# Shaping a nanobody against TusB

The nanobody studied here covers a patch of TusB, a sulfurtransferase complex subunit from Gammaproteobacteria, where an exposed strand meets a loop and a neighbouring helix. The patch mixes hydrophobic and charged side chains.

Target sequence: MGALHIVSRGGFAPSSLATCLRFLHPGDVLLLVDAAVEAAVHGSPGARQLAALPAGVTVRVLVSSLLEAGSAGRRLIKGAEFVDFDGFVDLADACTTSVSWG

Starting nanobody: QVQLAESGGGLVQPGGSLRLSCSASGGHPYPYEEGWYRQAPGKQRELVASIDVLGDGTTNYADSVKGRFTISRDNVEKRVYLEMNNLKPEDTAVYYCNAETNSGEYWGQGTQVTVSS

The two are predicted to dock like this:
Amino acid sequence: MGALHIVSRGGFAPSSLATCLRFLHPGDVLLLVDAAVEAAVHGSPGARQLAALPAGVTVRVLVSSLLEAGSAGRRLIKGAEFVDFDGFVDLADACTTSVSWG
Amino acid sequence: QVQLAESGGGLVQPGGSLRLSCSASGGHPYPYEEGWYRQAPGKQRELVASIDVLGDGTTNYADSVKGRFTISRDNVEKRVYLEMNNLKPEDTAVYYCNAETNSGEYWGQGTQVTVSS
């Protein structure tokens, strides 16, 4: 059971995500919320940073944040999945601790 | 583990109606499409109806059920429904709920619908 890393800063603040990536370990969950969700969209500028993720890191994207950003219908990078608020609560319950970035 | 659960199946006379319901439990990933499939004895599983979840709610139907069946989704309760009207013996099958996510598909265990006089 790993740590939940929540990244909320938008697509013009890659330093929060880049910083978070240095602290990820296998078994951790990366949850993208608010403006950060764009990084998980297939073909986005931010998606290259996620290509360097350590093996065993789970990527999740809050669906309501993506809908608010106007990116509905766009595919996520391979391995990422949407979660709604219930899924977020489940992740928080399943992880040993949580850390917010940005 | 993610699990889909169907309900609402049963035995009904020709011309009758049933309403199937599907819900998700566990760590189910949020789907971008959901639908209903059916499999009659000795036949291949076939799509009955589908609905876009993340898109504009576009629905699709098999030709054999158009005008008789309606798919819908309650986004608050995260339930998908299949309203089946004017049922025919040819609609007899096990009906399966399906959810398509970025990583793959999830299936329910199925619910039996039998249309017989």

Every structure and binding outcome below is predicted by computation rather than measured. Numbering is sequential along each chain and follows no antibody scheme. Each mutant is built on the baseline, the best design so far, and compared with it.

## 1. P29F+N102S

Binder P29, in CDR1, rests against target E81. Binder N102, in CDR3, hydrogen-bonds to the target backbone at I77 and A80, and through its own backbone to E81. One would expect this mutant to bind more weakly than the baseline, which stays. No reliable pose emerges, so the cause is unresolved.

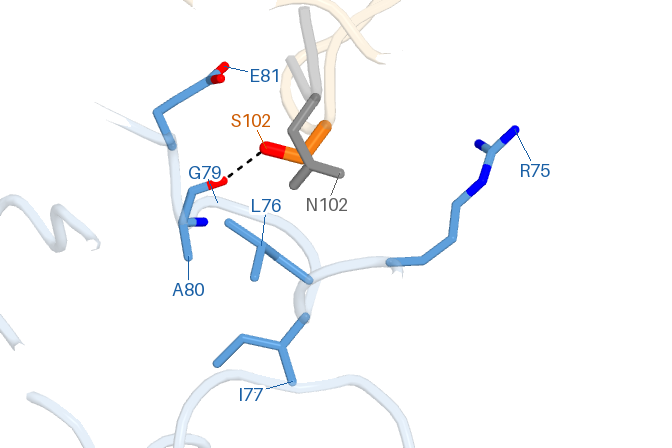
N102S near target I77, A80 and E81, with the old side chain gray, the new one orange and target residues blue. Dashes in these pictures mark polar contacts in a single prediction; the text counts only contacts that most of the models share.

## 2. Y32E+L54G

Binder Y32 grazes target R75, while L54, in CDR2, lies against target F82. Think of Y32E+L54G as a large predicted downgrade. The mutant cannot be placed confidently. Glycine may leave F82 without hydrophobic cover, though the new glutamate could also contribute.

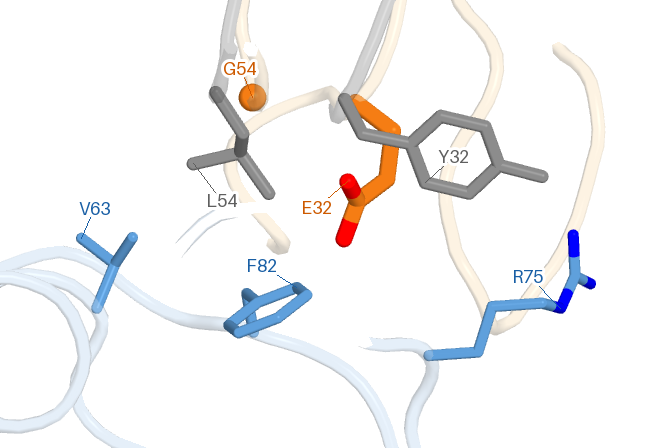
Y32E+L54G laid onto the earlier pose, beside target V63, R75 and F82.

## 3. Y32D+N102M

Again binder Y32 only brushes target R75, whereas N102 bonds to the target loop. Swapped into the baseline, Y32D+N102M severely impairs predicted binding. The new contacts are uncertain, but methionine cannot reproduce an amide's hydrogen bonds, which may explain part of the loss.

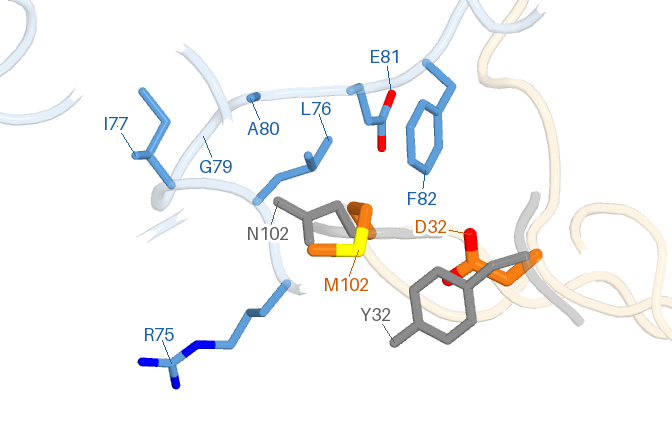
Y32D+N102M near target R75, I77, A80 and F82.

## 4. P29T+Y30L

Binder P29 touches target E81. Y30 sits against target V63, F82 and D84, and shares a backbone hydrogen bond with F82. With P29T+Y30L, predicted binding comes out stronger, and this mutant becomes the baseline.

T29 now reaches target R60 as well as E81. L30 keeps V63, D84 and the backbone bond, so an aromatic ring appears unnecessary here. Either swap could supply the gain.

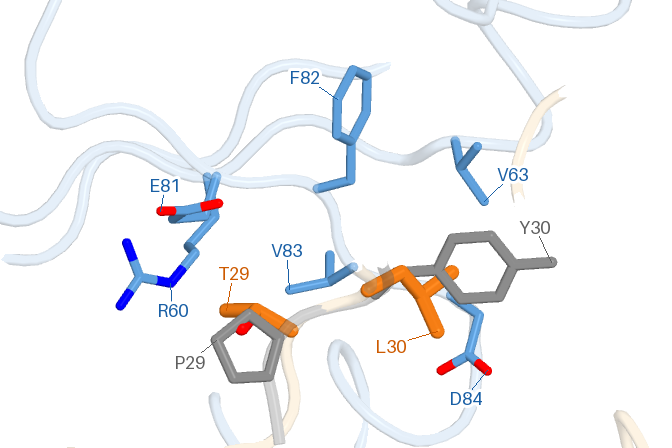
P29T+Y30L beside target R60, V63, E81, F82 and D84.

## 5. T29A+E100F

Binder T29 contacts target R60 and E81, and E100 forms a salt bridge with target R75. One would expect T29A+E100F to bind more weakly than the baseline.

A29 retains only E81, and F100 finds no lasting partner. Binder L30 gains contact with target F82, but framework K78 loses its salt bridge to target D86. The lost charge pairs and R60 contact probably outweigh the added packing.

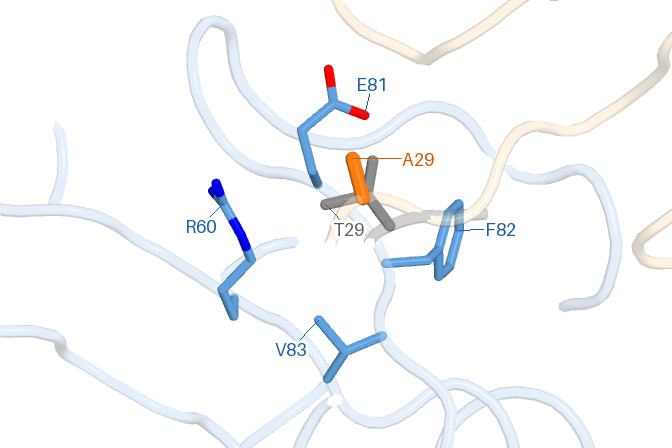
T29A near target R60 and E81.

## 6. L30H+N102E

Binder L30 touches target V63 and D84 and pairs with the F82 backbone. In this baseline, N102 bonds to the target backbone at L76, I77 and A80. Think of L30H+N102E as a major downgrade to modelled binding.

No dependable pose results. Glutamate's side chain cannot donate hydrogen bonds to backbone carbonyls, a plausible problem, although histidine's share is unknown.

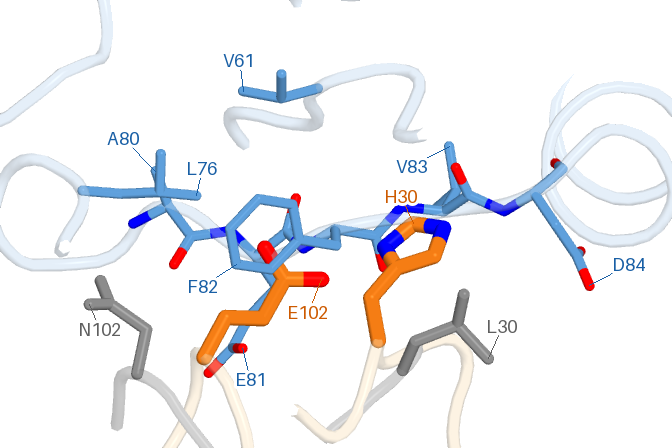
L30H+N102E laid onto the earlier pose, near target L76, A80, F82 and D84.

## 7. N102I

Binder N102 nestles against target L76 while bonding to the loop's backbone. Introduced into the baseline, N102I sharply impairs predicted binding.

The pose becomes uncertain, and this time a single swap is responsible. Isoleucine is roughly asparagine's size but branched and nonpolar, suggesting that this site needs hydrogen bonds that hydrophobic bulk cannot replace.

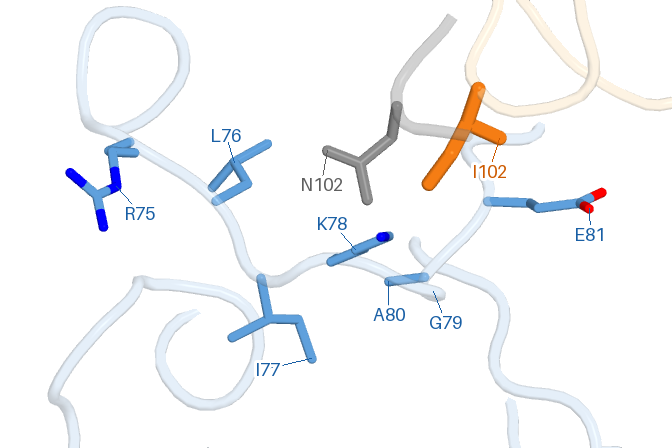
N102I beside target L76, I77, A80 and E81.

## 8. Y32V+T101R

Binder Y32 now lies against target G73, R75 and F82 and bonds to the backbone of R74 and L76. T101 skims target R75 and E81. With Y32V+T101R, computed binding comes out stronger, and both swaps enter the baseline.

V32 touches only F82, and R101 grazes E81. Elsewhere, binder H28 gains packing and a hydrogen bond with target R60, and L30 gains packing with F82. CDR1 may settle better despite losing the tyrosine's bonds, but neither swap can be credited alone.

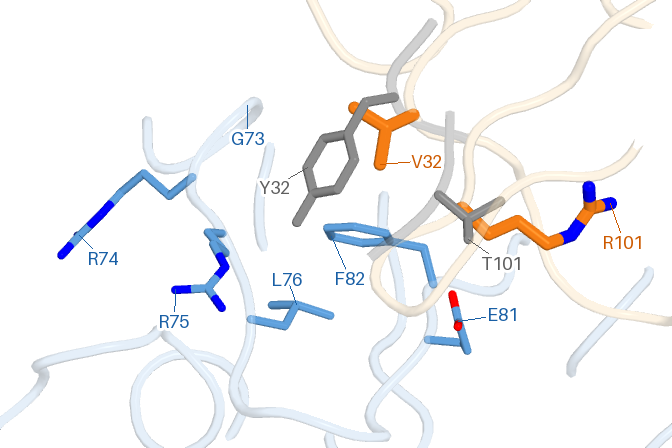
Y32V+T101R among target G73, R74, R75, E81 and F82.

## 9. L30G+L54I

Binder L30 and L54 both contact target V63 and F82, with L30 also reaching V83 and D84. Think of L30G+L54I as a steep predicted downgrade.

There is no trustworthy pose to inspect. Glycine removes packing and loosens the backbone, while isoleucine branches closer to the main chain; either might spoil the fit around F82.

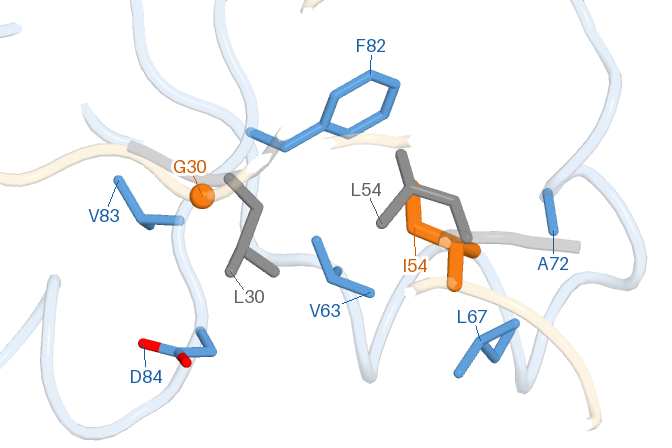
L30G+L54I near target V63, F82, V83 and D84.

## 10. L30P+N102T

Binder L30 pairs with the backbone of target F82, and N102 with that of the preceding loop. Placed in the baseline, L30P+N102T greatly impairs modelled binding.

The complex is left unresolved. Proline lacks a backbone NH and threonine has a shorter reach than asparagine, so both sets of hydrogen bonds may suffer.

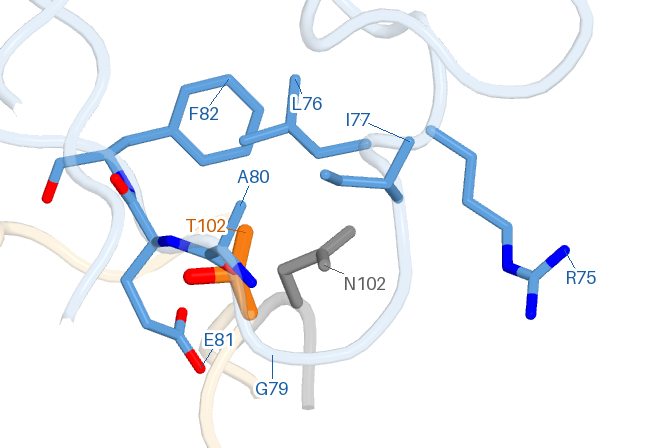
N102T laid onto the earlier pose, beside target L76, I77 and A80.

## 11. L30N+R101K

Binder L30 covers target V63 and F82 through D84, while R101 scarcely meets target E81. With L30N+R101K, predicted binding comes out about equal to the baseline, which is kept.

N30 preserves the F82 backbone bond, touches F82 and D84, and adds a hydrogen bond to the D84 backbone. K101 still grazes E81, and binder S103 loses its bond to target G79. The new polar contact may offset the losses.

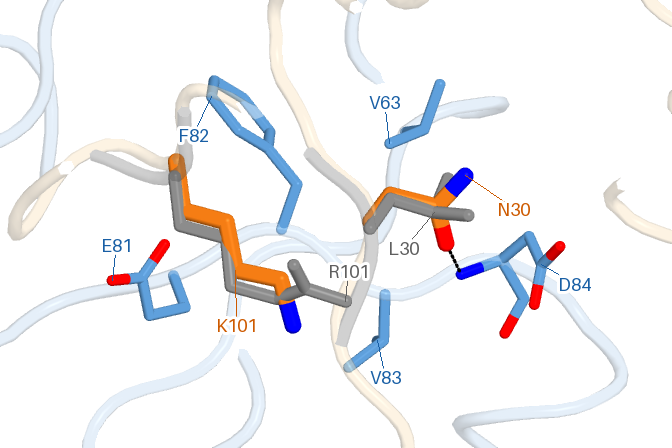
L30N+R101K near target V63, E81, F82 and D84.

## 12. T29N

Binder T29 leans on target R60 and E81. One would expect the T29N mutant to bind more weakly than the baseline.

N29 keeps both contacts and adds a hydrogen bond to R60, but binder H28 loses its own bond and packing there. The neighbours seem to compete for one arginine, so an added bond can be a net loss.

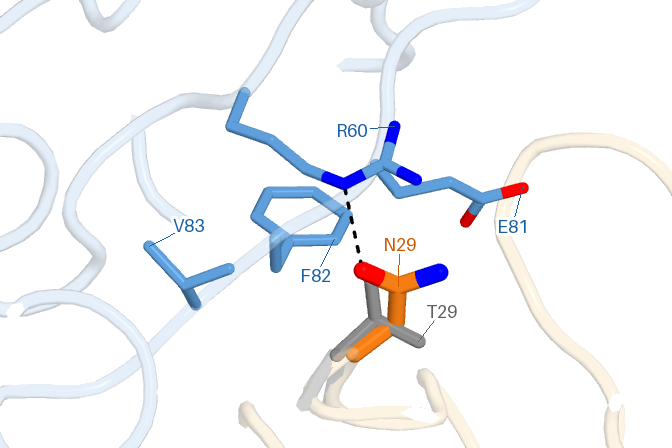
T29N beside target R60 and E81.

## 13. L30P+R101K

Binder L30 lies along the target strand, bonded to the F82 backbone, and R101 brushes target E81. Think of L30P+R101K as a large downgrade to predicted binding.

No convincing pose is found. Because R101K is tolerated in mutant 11, proline is the likelier cause, presumably by disrupting the backbone pairing that tyrosine, leucine and asparagine all allow.

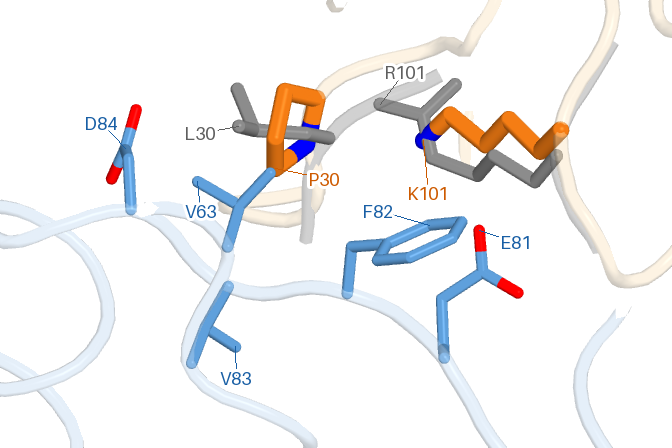
L30P+R101K near target E81, F82 and D84.

## 14. G55F

Binder G55, in CDR2, has no stable contact with the target. Swapped into the baseline, G55F boosts predicted binding and is carried forward.

F55 settles against target L67 and R74, although binder L30 slips off target V63. The ring probably extends the buried surface, since it suits both a leucine and the long side chain of an arginine.

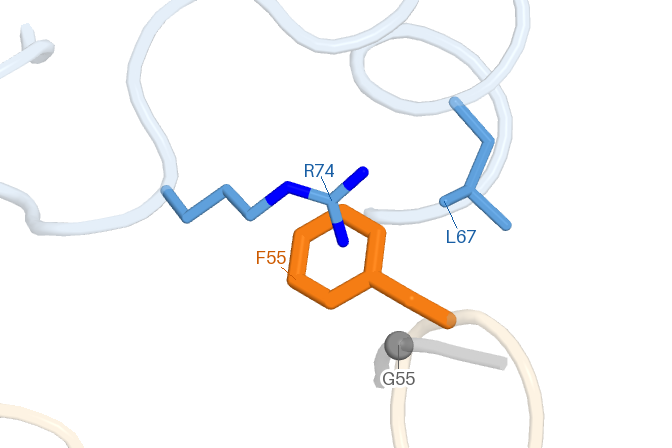
G55F beside target L67 and R74.

## 15. F55N+N102S

Binder F55 covers target L67 and R74, and N102 bonds to the target backbone at L76, I77 and A80. With F55N+N102S, modelled binding comes out far weaker than for the baseline.

N55 only skims target L67, A72 and G73, and S102 keeps just the A80 bond. Binder T29 and S103 gain bonds to target E81, but H28 releases target R60 and S103 releases target G79. Shortening both side chains likely loosens two anchors at once.

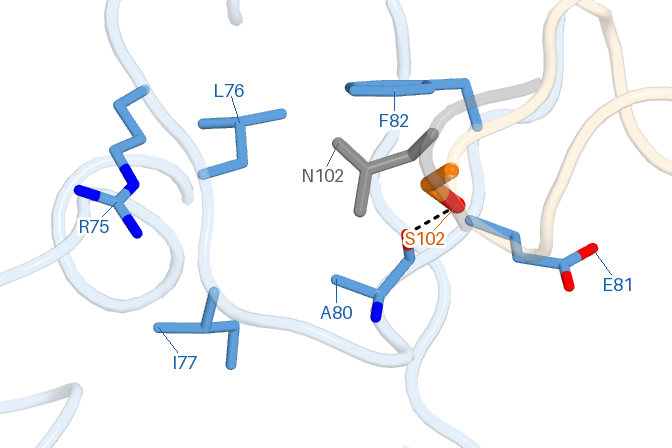
N102S near target L76, I77, A80 and E81.

## 16. H28N+N102F

Binder H28 bonds to target R60 and rests on R60, D90 and L91, while N102 holds the target loop. One would expect this mutant to bind far more weakly than the baseline.

Its placement is uncertain. Losing the N102 amide could suffice, as in mutant 7, so little can be concluded about H28N.

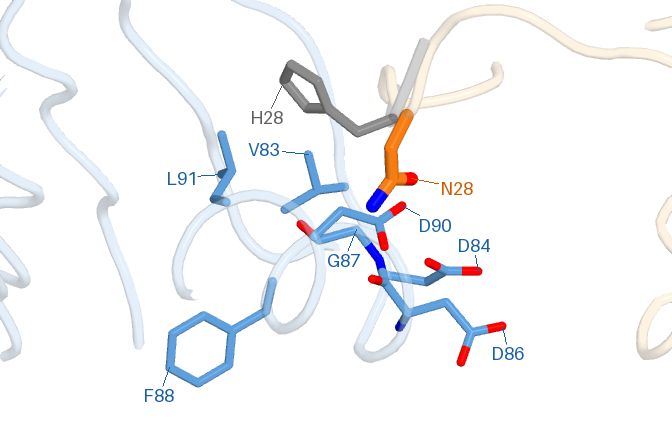
H28N laid onto the earlier pose, near target G87, D90 and L91.

## 17. G104D

Binder G104 makes only glancing contact with target E81. Think of G104D as a neutral swap for predicted binding; the baseline stays.

D104 brings a negative charge close to E81. Binder R101 forms a salt bridge with E81 but approaches the positive target R60, and H28 loses target D90. Attraction and repulsion plausibly cancel.

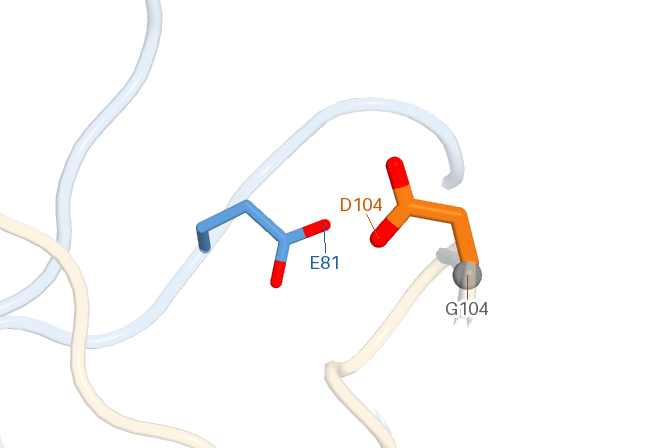
G104D beside target E81.

## 18. T29D+F55S

Binder T29 contacts target R60 and E81, and F55 contacts target L67 and R74. Introduced into the baseline, T29D+F55S impairs computed binding.

D29 forms a salt bridge with R60 but sits near the like-charged E81, and S55 has no steady partner. Binder H28 loses R60, and S103 trades its bond to target G79 for one to E81. Both the missing ring and competition for R60 may contribute.

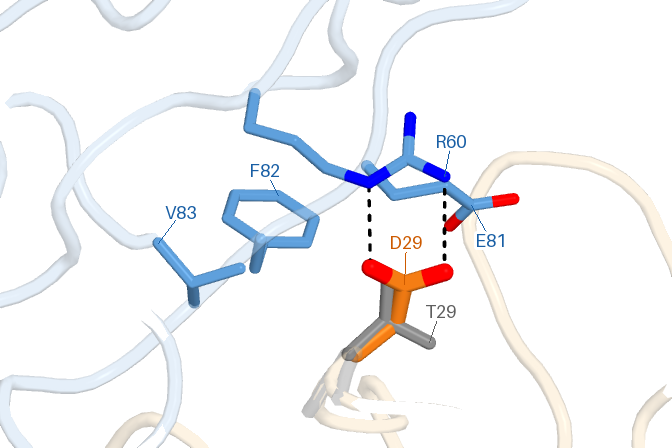
T29D near target R60 and E81.

## What this surface wants from a binder

The best design is mutant 14, carrying P29T+Y30L+Y32V+G55F+T101R. It is predicted to bind far better than the starting nanobody, with a confidently modelled interface.

Final sequence: QVQLAESGGGLVQPGGSLRLSCSASGGHTLPVEEGWYRQAPGKQRELVASIDVLFDGTTNYADSVKGRFTISRDNVEKRVYLEMNNLKPEDTAVYYCNAERNSGEYWGQGTQVTVSS

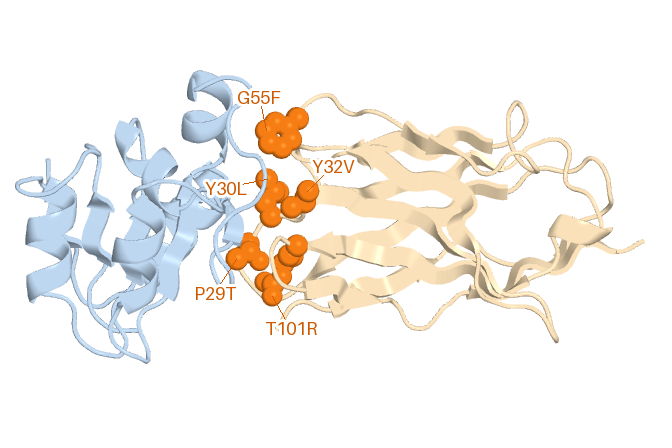
The final complex, with the target pale blue, the binder pale orange and side chains that differ from the start as orange spheres.

The predictions favor a binder that satisfies the target's exposed backbone. Asparagine at binder position 102 bonds to target L76, I77 and A80, supported by S103 at target G79 and E81; every mutant replacing N102 fares worse. Position 30 pairs with the target F82 backbone and accepts leucine or, apparently, asparagine.

Around these bonds, the predictions favor hydrophobic cover: binder V32 and L54 against target F82, and phenylalanine at 55 against target L67 and R74, the only gain traced to a single swap. Threonine at 29 appears to leave H28 free to engage target R60, while framework K78 supplies a positive partner for target D84 and D86.

The models argue against proline at 30, any loss of the amide at 102, and side chains at 29 that displace H28 from R60. Glycine at 30 or 54, acids at 32 and small polar residues at 55 also look unfavorable, though each appears only alongside another swap.